Side-chain swaps in a minibinder against 3-oxoacyl-ACP reductase

The target, 3-oxoacyl-ACP reductase from Actinomycetes: MGQRGRVVVVSGASGDIGSVCARQLAALGATVVAGYHQREERVRKLAAEVESDGGILVPVQADLSAADGPGLLVRAALDRFGRVDGLVAAAGLRTRRLAMATDAAALDKLLQVNLAGTVNLAKACLRPMMRAKYGRIVLFGSRAGTSGLPGHAAYAATKGALQPWAASLAGEVGKHGITVNVVAPGAIRAEVMDFSPEERDLVMKFIGAGRLGEPEEVASAVSFLLSPGASYVSGNTLVVDGGARF

The starting binder, 73 residues long: GEELKRQIRKSINELRAKGYLMISVEVHEYDGDPEVEVTIHAMDPKGDIQAIILVFDYDTAELLDVMEFNLSN

Modelled complex:
Amino acid sequence: MGQRGRVVVVSGASGDIGSVCARQLAALGATVVAGYHQREERVRKLAAEVESDGGILVPVQADLSAADGPGLLVRAALDRFGRVDGLVAAAGLRTRRLAMATDAAALDKLLQVNLAGTVNLAKACLRPMMRAKYGRIVLFGSRAGTSGLPGHAAYAATKGALQPWAASLAGEVGKHGITVNVVAPGAIRAEVMDFSPEERDLVMKFIGAGRLGEPEEVASAVSFLLSPGASYVSGNTLVVDGGARF
Amino acid sequence: GEELKRQIRKSINELRAKGYLMISVEVHEYDGDPEVEVTIHAMDPKGDIQAIILVFDYDTAELLDVMEFNLSN
């Protein structure tokens, strides 16, 4: 799944899964353009780690809630490297409100970041990808976007909307060698907690794999979808949840 | 940071002390958001599956809100 000579834009690169995606792509030979907003130290640490391993990762500040943020991120990649071969749209905002309590401003912000921001990133990549007759676009959904989650109705809606949007775009751009897919993670391990033996037994009842997923396992799915070998996988939502039953 | 992780673990251990068994714990943060959300699925002492949402201040690590939803009904 080599990425040598490829330029990949990763939004949300300061986040847990986004940073692992960026690191894995750089290890595969990609030049990674890593978008962040306010957590510069996290992305600069990631860049230093990638550089120490012989890779290339360039931090770029962009506020994806701003109308010009998505375009600025992609333009930075084009200005520096002259191409964009892949996009990992891993940035996402979450809110924890009952549907009844989600005011218009909170809803607008979620829509702007999770939907419009993601769409605008993908759109900014299309012209260079069509010119090159090659592109790999991976958007981040969520298992919640498929099944819902109490307390997160608006968030789930924004994540679910990406599925048909990606399918529609895939049909439009496939003739140009561009694929568009969604990765929808399920329950992924957080480093803040170890499970007791009793809790582990309980997890085995709800997840076919008998454990939570690792961030690296989501990143591996993303790396495959970005690879040249994924050329016939497009318009898909790949659920990465270990066979969860809830 | 490290203080936030400590406060998250403290909240998890308080739930365990009340007889909850953790199924999943997800920490959700967005670059630029002043709040961090932790979503927990757990079995309560009655055997019901609960979704527990904790909200922390990113800078101070203060627990700001707790919501709980019974998923078994």

Residue names such as R94 refer to the target unless marked as the binder's. The binder's first helix and strand lie against V192, M193, L202 and F206. Its loop around position 30 sits between H37–R39 and A91–L93, while its later strands cover R96 and P150–H152. All structures and outcomes here are computational predictions, and none comes from an assay. Each design is built on the incumbent, the best so far, and compared with it.

1. The first design swaps D to H at position 33, where the loop aspartate rests against L93. The swap is predicted to be harmless but no help. Histidine keeps L93 and reaches T95, while a salt bridge to R96 passes from the binder's E35 to its D65. The starting binder remains the incumbent.

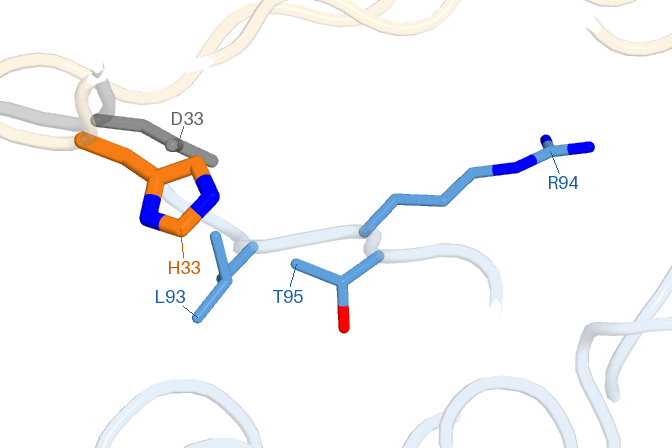
D to H at position 33 beside target L93, R94 and T95, with the old side chain gray, the new one orange and target residues blue. Here and below, any dashes link polar atoms that lie close in one sampled model; only those that persist from model to model count as bonds in the text.

2. H to M at position 28 comes with E to F at position 37. The histidine hydrogen-bonds to R94, and the glutamate pairs with R94 and hydrogen-bonds to H152. Predicted binding is about unchanged, and neither swap is kept. Both new side chains lie against R94, and phenylalanine also meets T95 and R96, so nonpolar contact may offset the lost polar bonds.

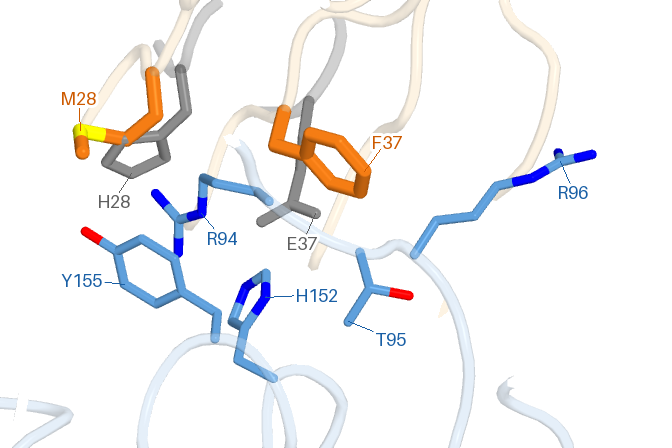
H to M at position 28 and E to F at position 37, with target R94, R96 and H152.

3. R to K at position 9 replaces a helix arginine that touches V192 and hydrogen-bonds to its backbone. The computed effect is neutral, so arginine stays. Lysine only grazes V192, which suggests that the hydrogen bond contributes little.

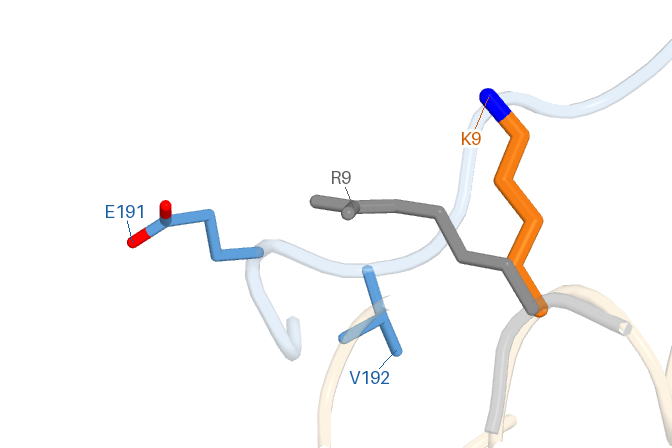
R to K at position 9, near target E191 and V192.

4. S to A at position 24 changes a first-strand serine in faint contact with A187, F195 and L212. This is predicted to stabilize the complex, and the design becomes the incumbent. Alanine settles against F246, and its strand neighbors gain V203, A187 and A190. These greasy surroundings probably suit a methyl group better than a hydroxyl, which is costly to bury without a partner.

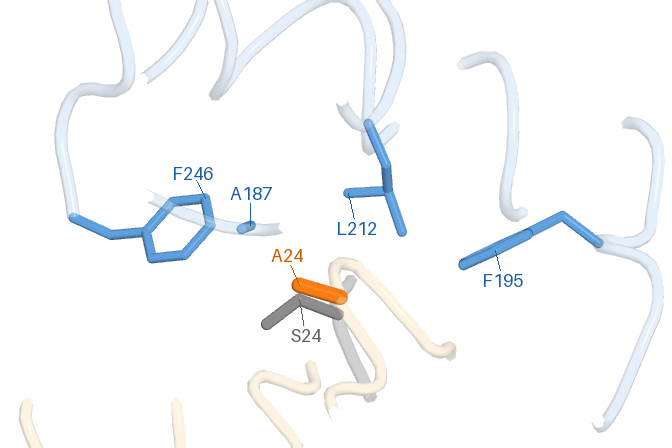
S to A at position 24, among target A187, F195, L212 and F246.

5. R to Q at position 9 is paired with Y to E at position 30. The arginine bonds to the backbone of E191 and V192; the tyrosine lies along G92–R94 and makes a backbone hydrogen bond to R39. The design is expected to be a stronger binder, and both swaps carry forward. Glutamine touches M193, while glutamate keeps G92, L93 and the R39 bond. An acid may suit this arginine-rich area, but neither swap can be credited alone.

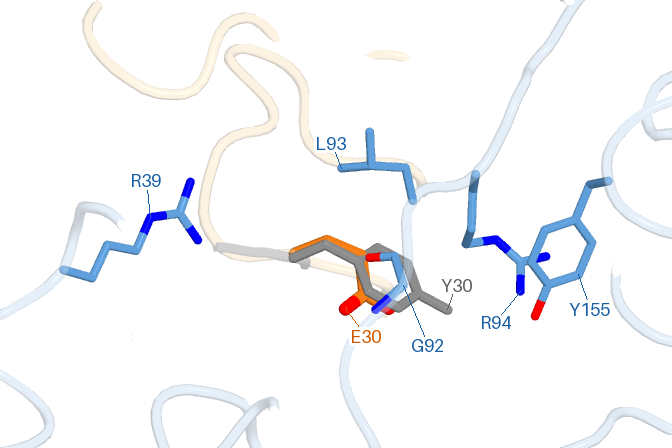
Y to E at position 30, with target R39, G92, L93 and R94.

6. A to L at position 51 enlarges a third-strand residue that scarcely reaches L149. The swap is computed to be favorable and joins the incumbent. Leucine contacts both L149 and P150, probably filling a hydrophobic gap that alanine leaves open.

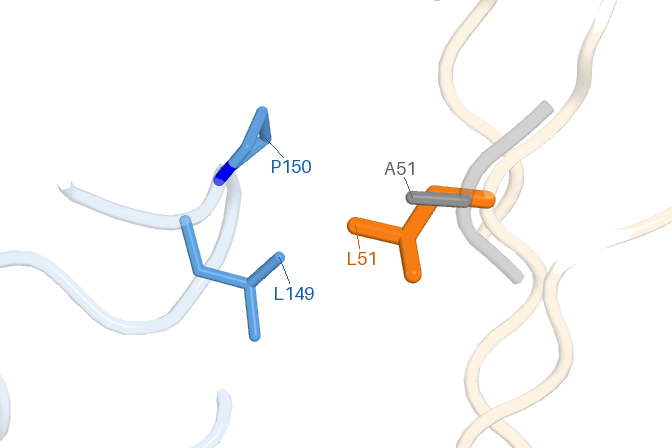
A to L at position 51, beside target L149 and P150.

7. I to M at position 12 alters a helix residue that sits against M193. It is predicted to destabilize the complex and is dropped. Methionine merely brushes V192, and M193 loses contact with both this position and the binder's M22. The stiffer, branched isoleucine seems to hold this cluster together better.

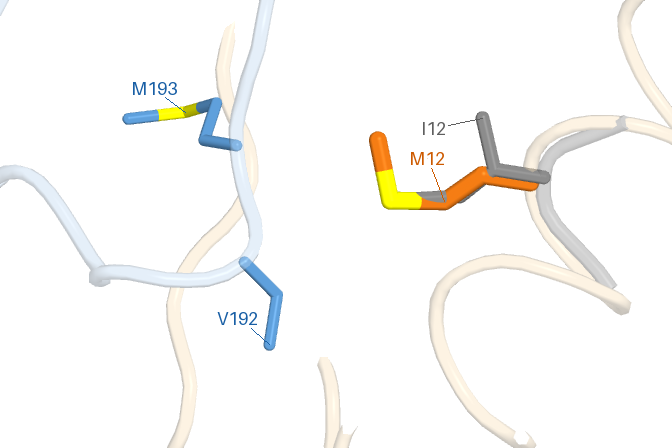
I to M at position 12, near target V192 and M193.

8. This design combines E to W at position 26, which touches A187, with G to N at position 32, which skims H37, Q38 and L93. The pair is computed to be unfavorable, and the incumbent stands. Tryptophan spreads over P185–I188 and asparagine hydrogen-bonds to H37, but the binder's E29 loses its R39 salt bridge and lies near the like-charged D16. Either swap could be unsettling the loop.

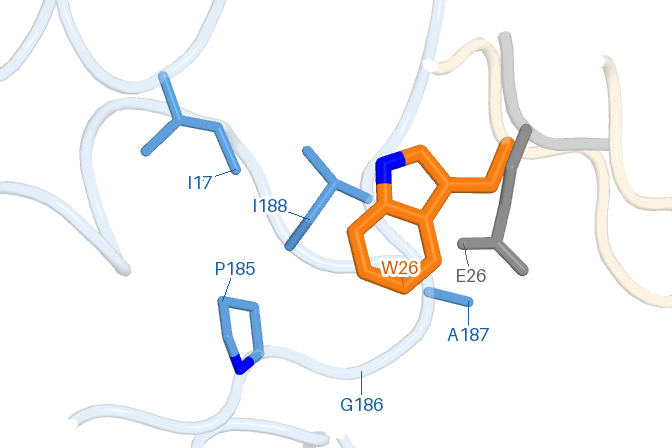
E to W at position 26, with target P185, G186, A187 and I188.

9. Next is G to Y at position 32 alone, replacing the glycine that hardly meets H37, Q38 and L93. The swap is predicted to be helpful, giving a new incumbent. Tyrosine nestles among H37, A91, G92, L93 and V113, hydrogen-bonds to D63 and the L64 backbone, and forms a main-chain bond with G92. The ring likely fills a vacant pocket, with its hydroxyl finding polar partners at the far end.

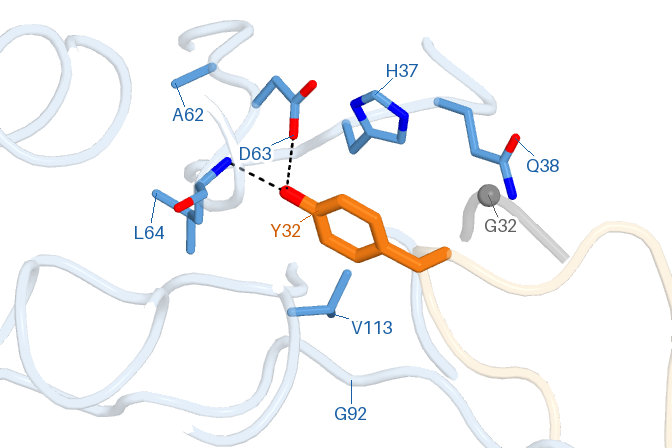
G to Y at position 32, with target H37, D63, L64, G92 and V113.

10. E to Y at position 30 accompanies Y to G at position 32. The glutamate touches G92 and R94, and the tyrosine occupies the pocket between H37 and V113. A weaker binder is expected, so both are discarded. The new tyrosine adds L93 contact, but glycine vacates the pocket, and position 29 loses its backbone bonds to D16. A ring at 30 apparently cannot substitute for one at 32.

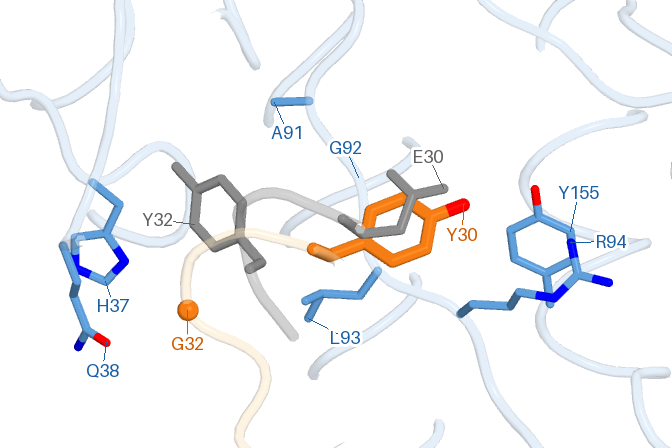
E to Y at position 30 and Y to G at position 32, with target H37, G92, L93 and R94.

11. Y to V at position 32 replaces the ring that spans H37 to V113 and bonds to D63 and L64. This is predicted to be harmful, and tyrosine stays. Valine reaches only H37 and L93, without the hydrogen bonds, so a short hydrophobic group seems insufficient.

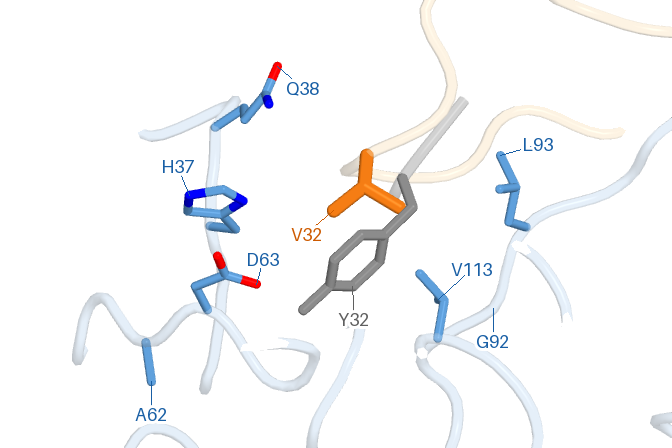
Y to V at position 32, with target H37, D63, L93 and V113.

12. E to T at position 29 comes with Q to R at position 50. The glutamate has backbone bonds to D16 and a salt bridge with R42; the glutamine has no lasting target contact. Together the swaps are predicted to stabilize the complex, and both enter the incumbent. Threonine keeps the backbone bonds but gives up the bridge, while the binder's E35 and E37 gain bridges to R96. Removing an acid beside D16 may help, although the new arginine, also without steady contact, could act indirectly.

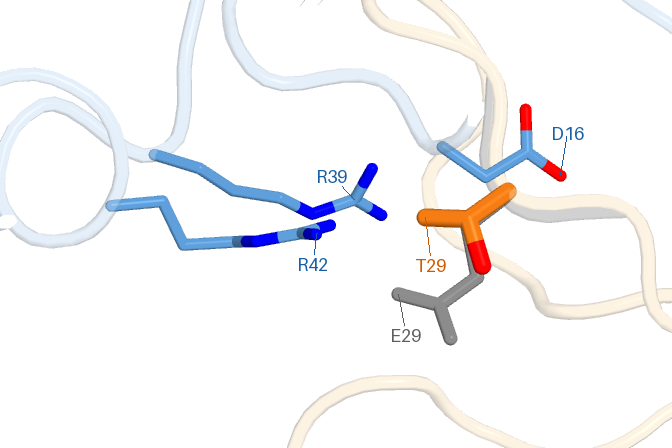
E to T at position 29, near target D16, R39 and R42.

13. T to Y at position 29 changes a residue that holds D16 through backbone bonds. The swap is computed to make little difference, and threonine is retained. Tyrosine preserves those bonds, lies against G15, D16 and R42, and hydrogen-bonds to R42. The added contacts bring no evident gain, suggesting that the backbone does the main work.

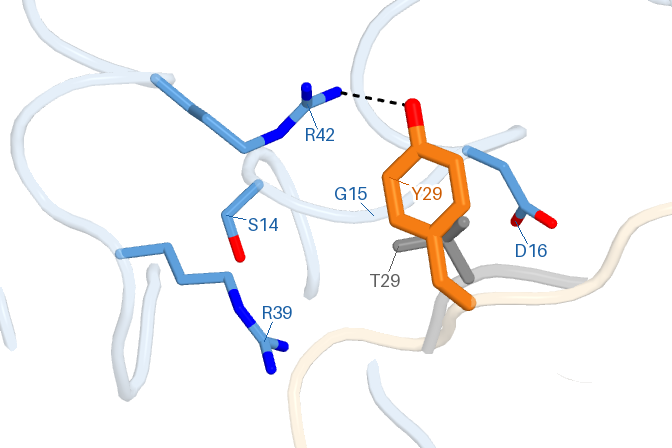
T to Y at position 29, with target G15, D16 and R42.

14. Q to R at position 9 is combined with Y to G at position 32. The glutamine is now only lightly touching V192 and M193, while the tyrosine fills its pocket. This design is expected to be a far weaker binder and is set aside. Arginine regains the V192 backbone bond, but the pocket empties and the binder's D31 loses G12 and Y36. Designs 9 and 11 point to the missing tyrosine, though arginine may share responsibility.

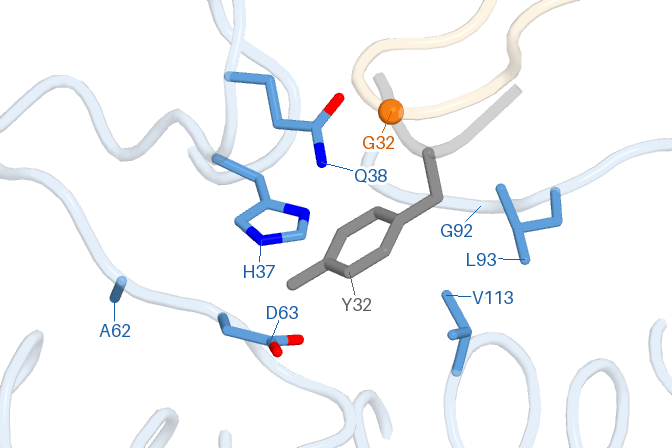
Y to G at position 32, with target H37, G92, L93 and V113.

15. E to M at position 30 replaces the glutamate that touches G92 and R94 and bonds to R39 through its backbone. Predicted stability stays about level, leaving the incumbent in place. Methionine keeps G92 and R94, adds Y155 and loses the R39 bond, so a negative charge appears dispensable here.

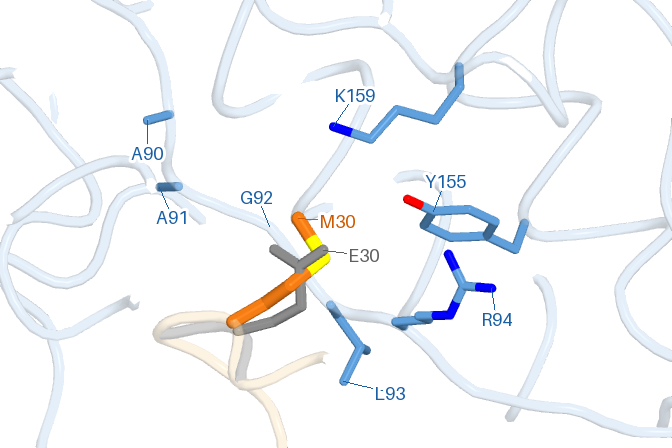
E to M at position 30, with target G92, R94 and Y155.

16. Y to D at position 32 changes the pocket residue, and E to D at position 35 shortens a salt-bridge partner of R96. The combination is computed to be unfavorable and is not kept. The R96 bridge survives, whereas the aspartate at 32 holds only H37 and sits near the like-charged D63. Lost pocket contact and repulsion are the likelier causes, though the swaps are not separated.

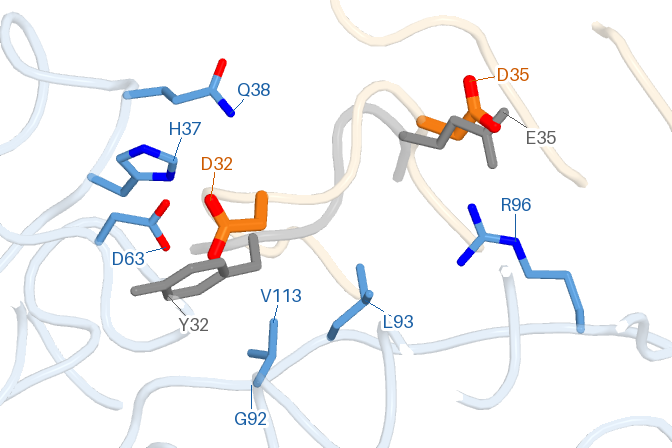
Y to D at position 32 and E to D at position 35, with target H37, D63 and R96.

The best overall is design 12, carrying Q9, A24, T29, E30, Y32, R50 and L51 as its new binder residues. It is expected to be a far stronger binder than the start, and its interface is modelled with confidence.

Its sequence: GEELKRQIQKSINELRAKGYLMIAVEVHTEDYDPEVEVTIHAMDPKGDIRLIILVFDYDTAELLDVMEFNLSN

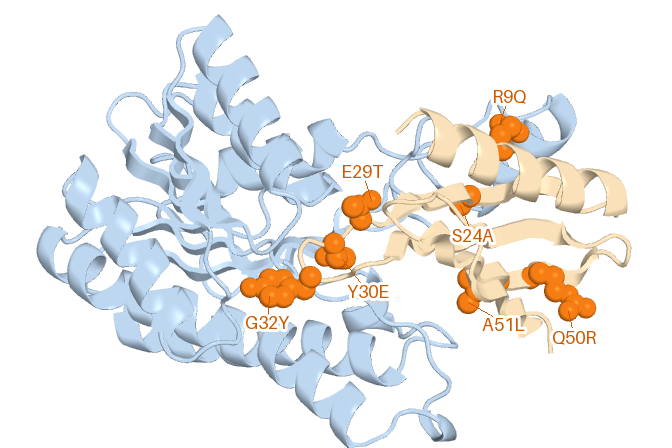
The final complex, with the target pale blue, the binder pale orange and side chains that differ from the start as orange spheres.

The predictions favor tyrosine at binder position 32, filling the pocket lined by H37, A91–L93 and V113 and bonding to the L64 backbone. They also favor nonpolar side chains sized to their sites: alanine at 24 against F246, leucine at 51 against L149 and P150, and isoleucine at 12 against M193. Positions 21–23 cover F195, L202 and F206, and the binder's D31 bonds to S14, H37 and Q38, but these positions are untested. Acids at 35 and 37 pair with the target's arginines R94 and R96, though a design with phenylalanine at 37 is tolerated.

Position 29 accepts threonine or tyrosine, both keeping the backbone bonds to D16, and positions 9, 30 and 33 also allow some variation. The predictions argue against small or acidic residues at 32, methionine at 12, and tryptophan at 26 combined with asparagine at 32.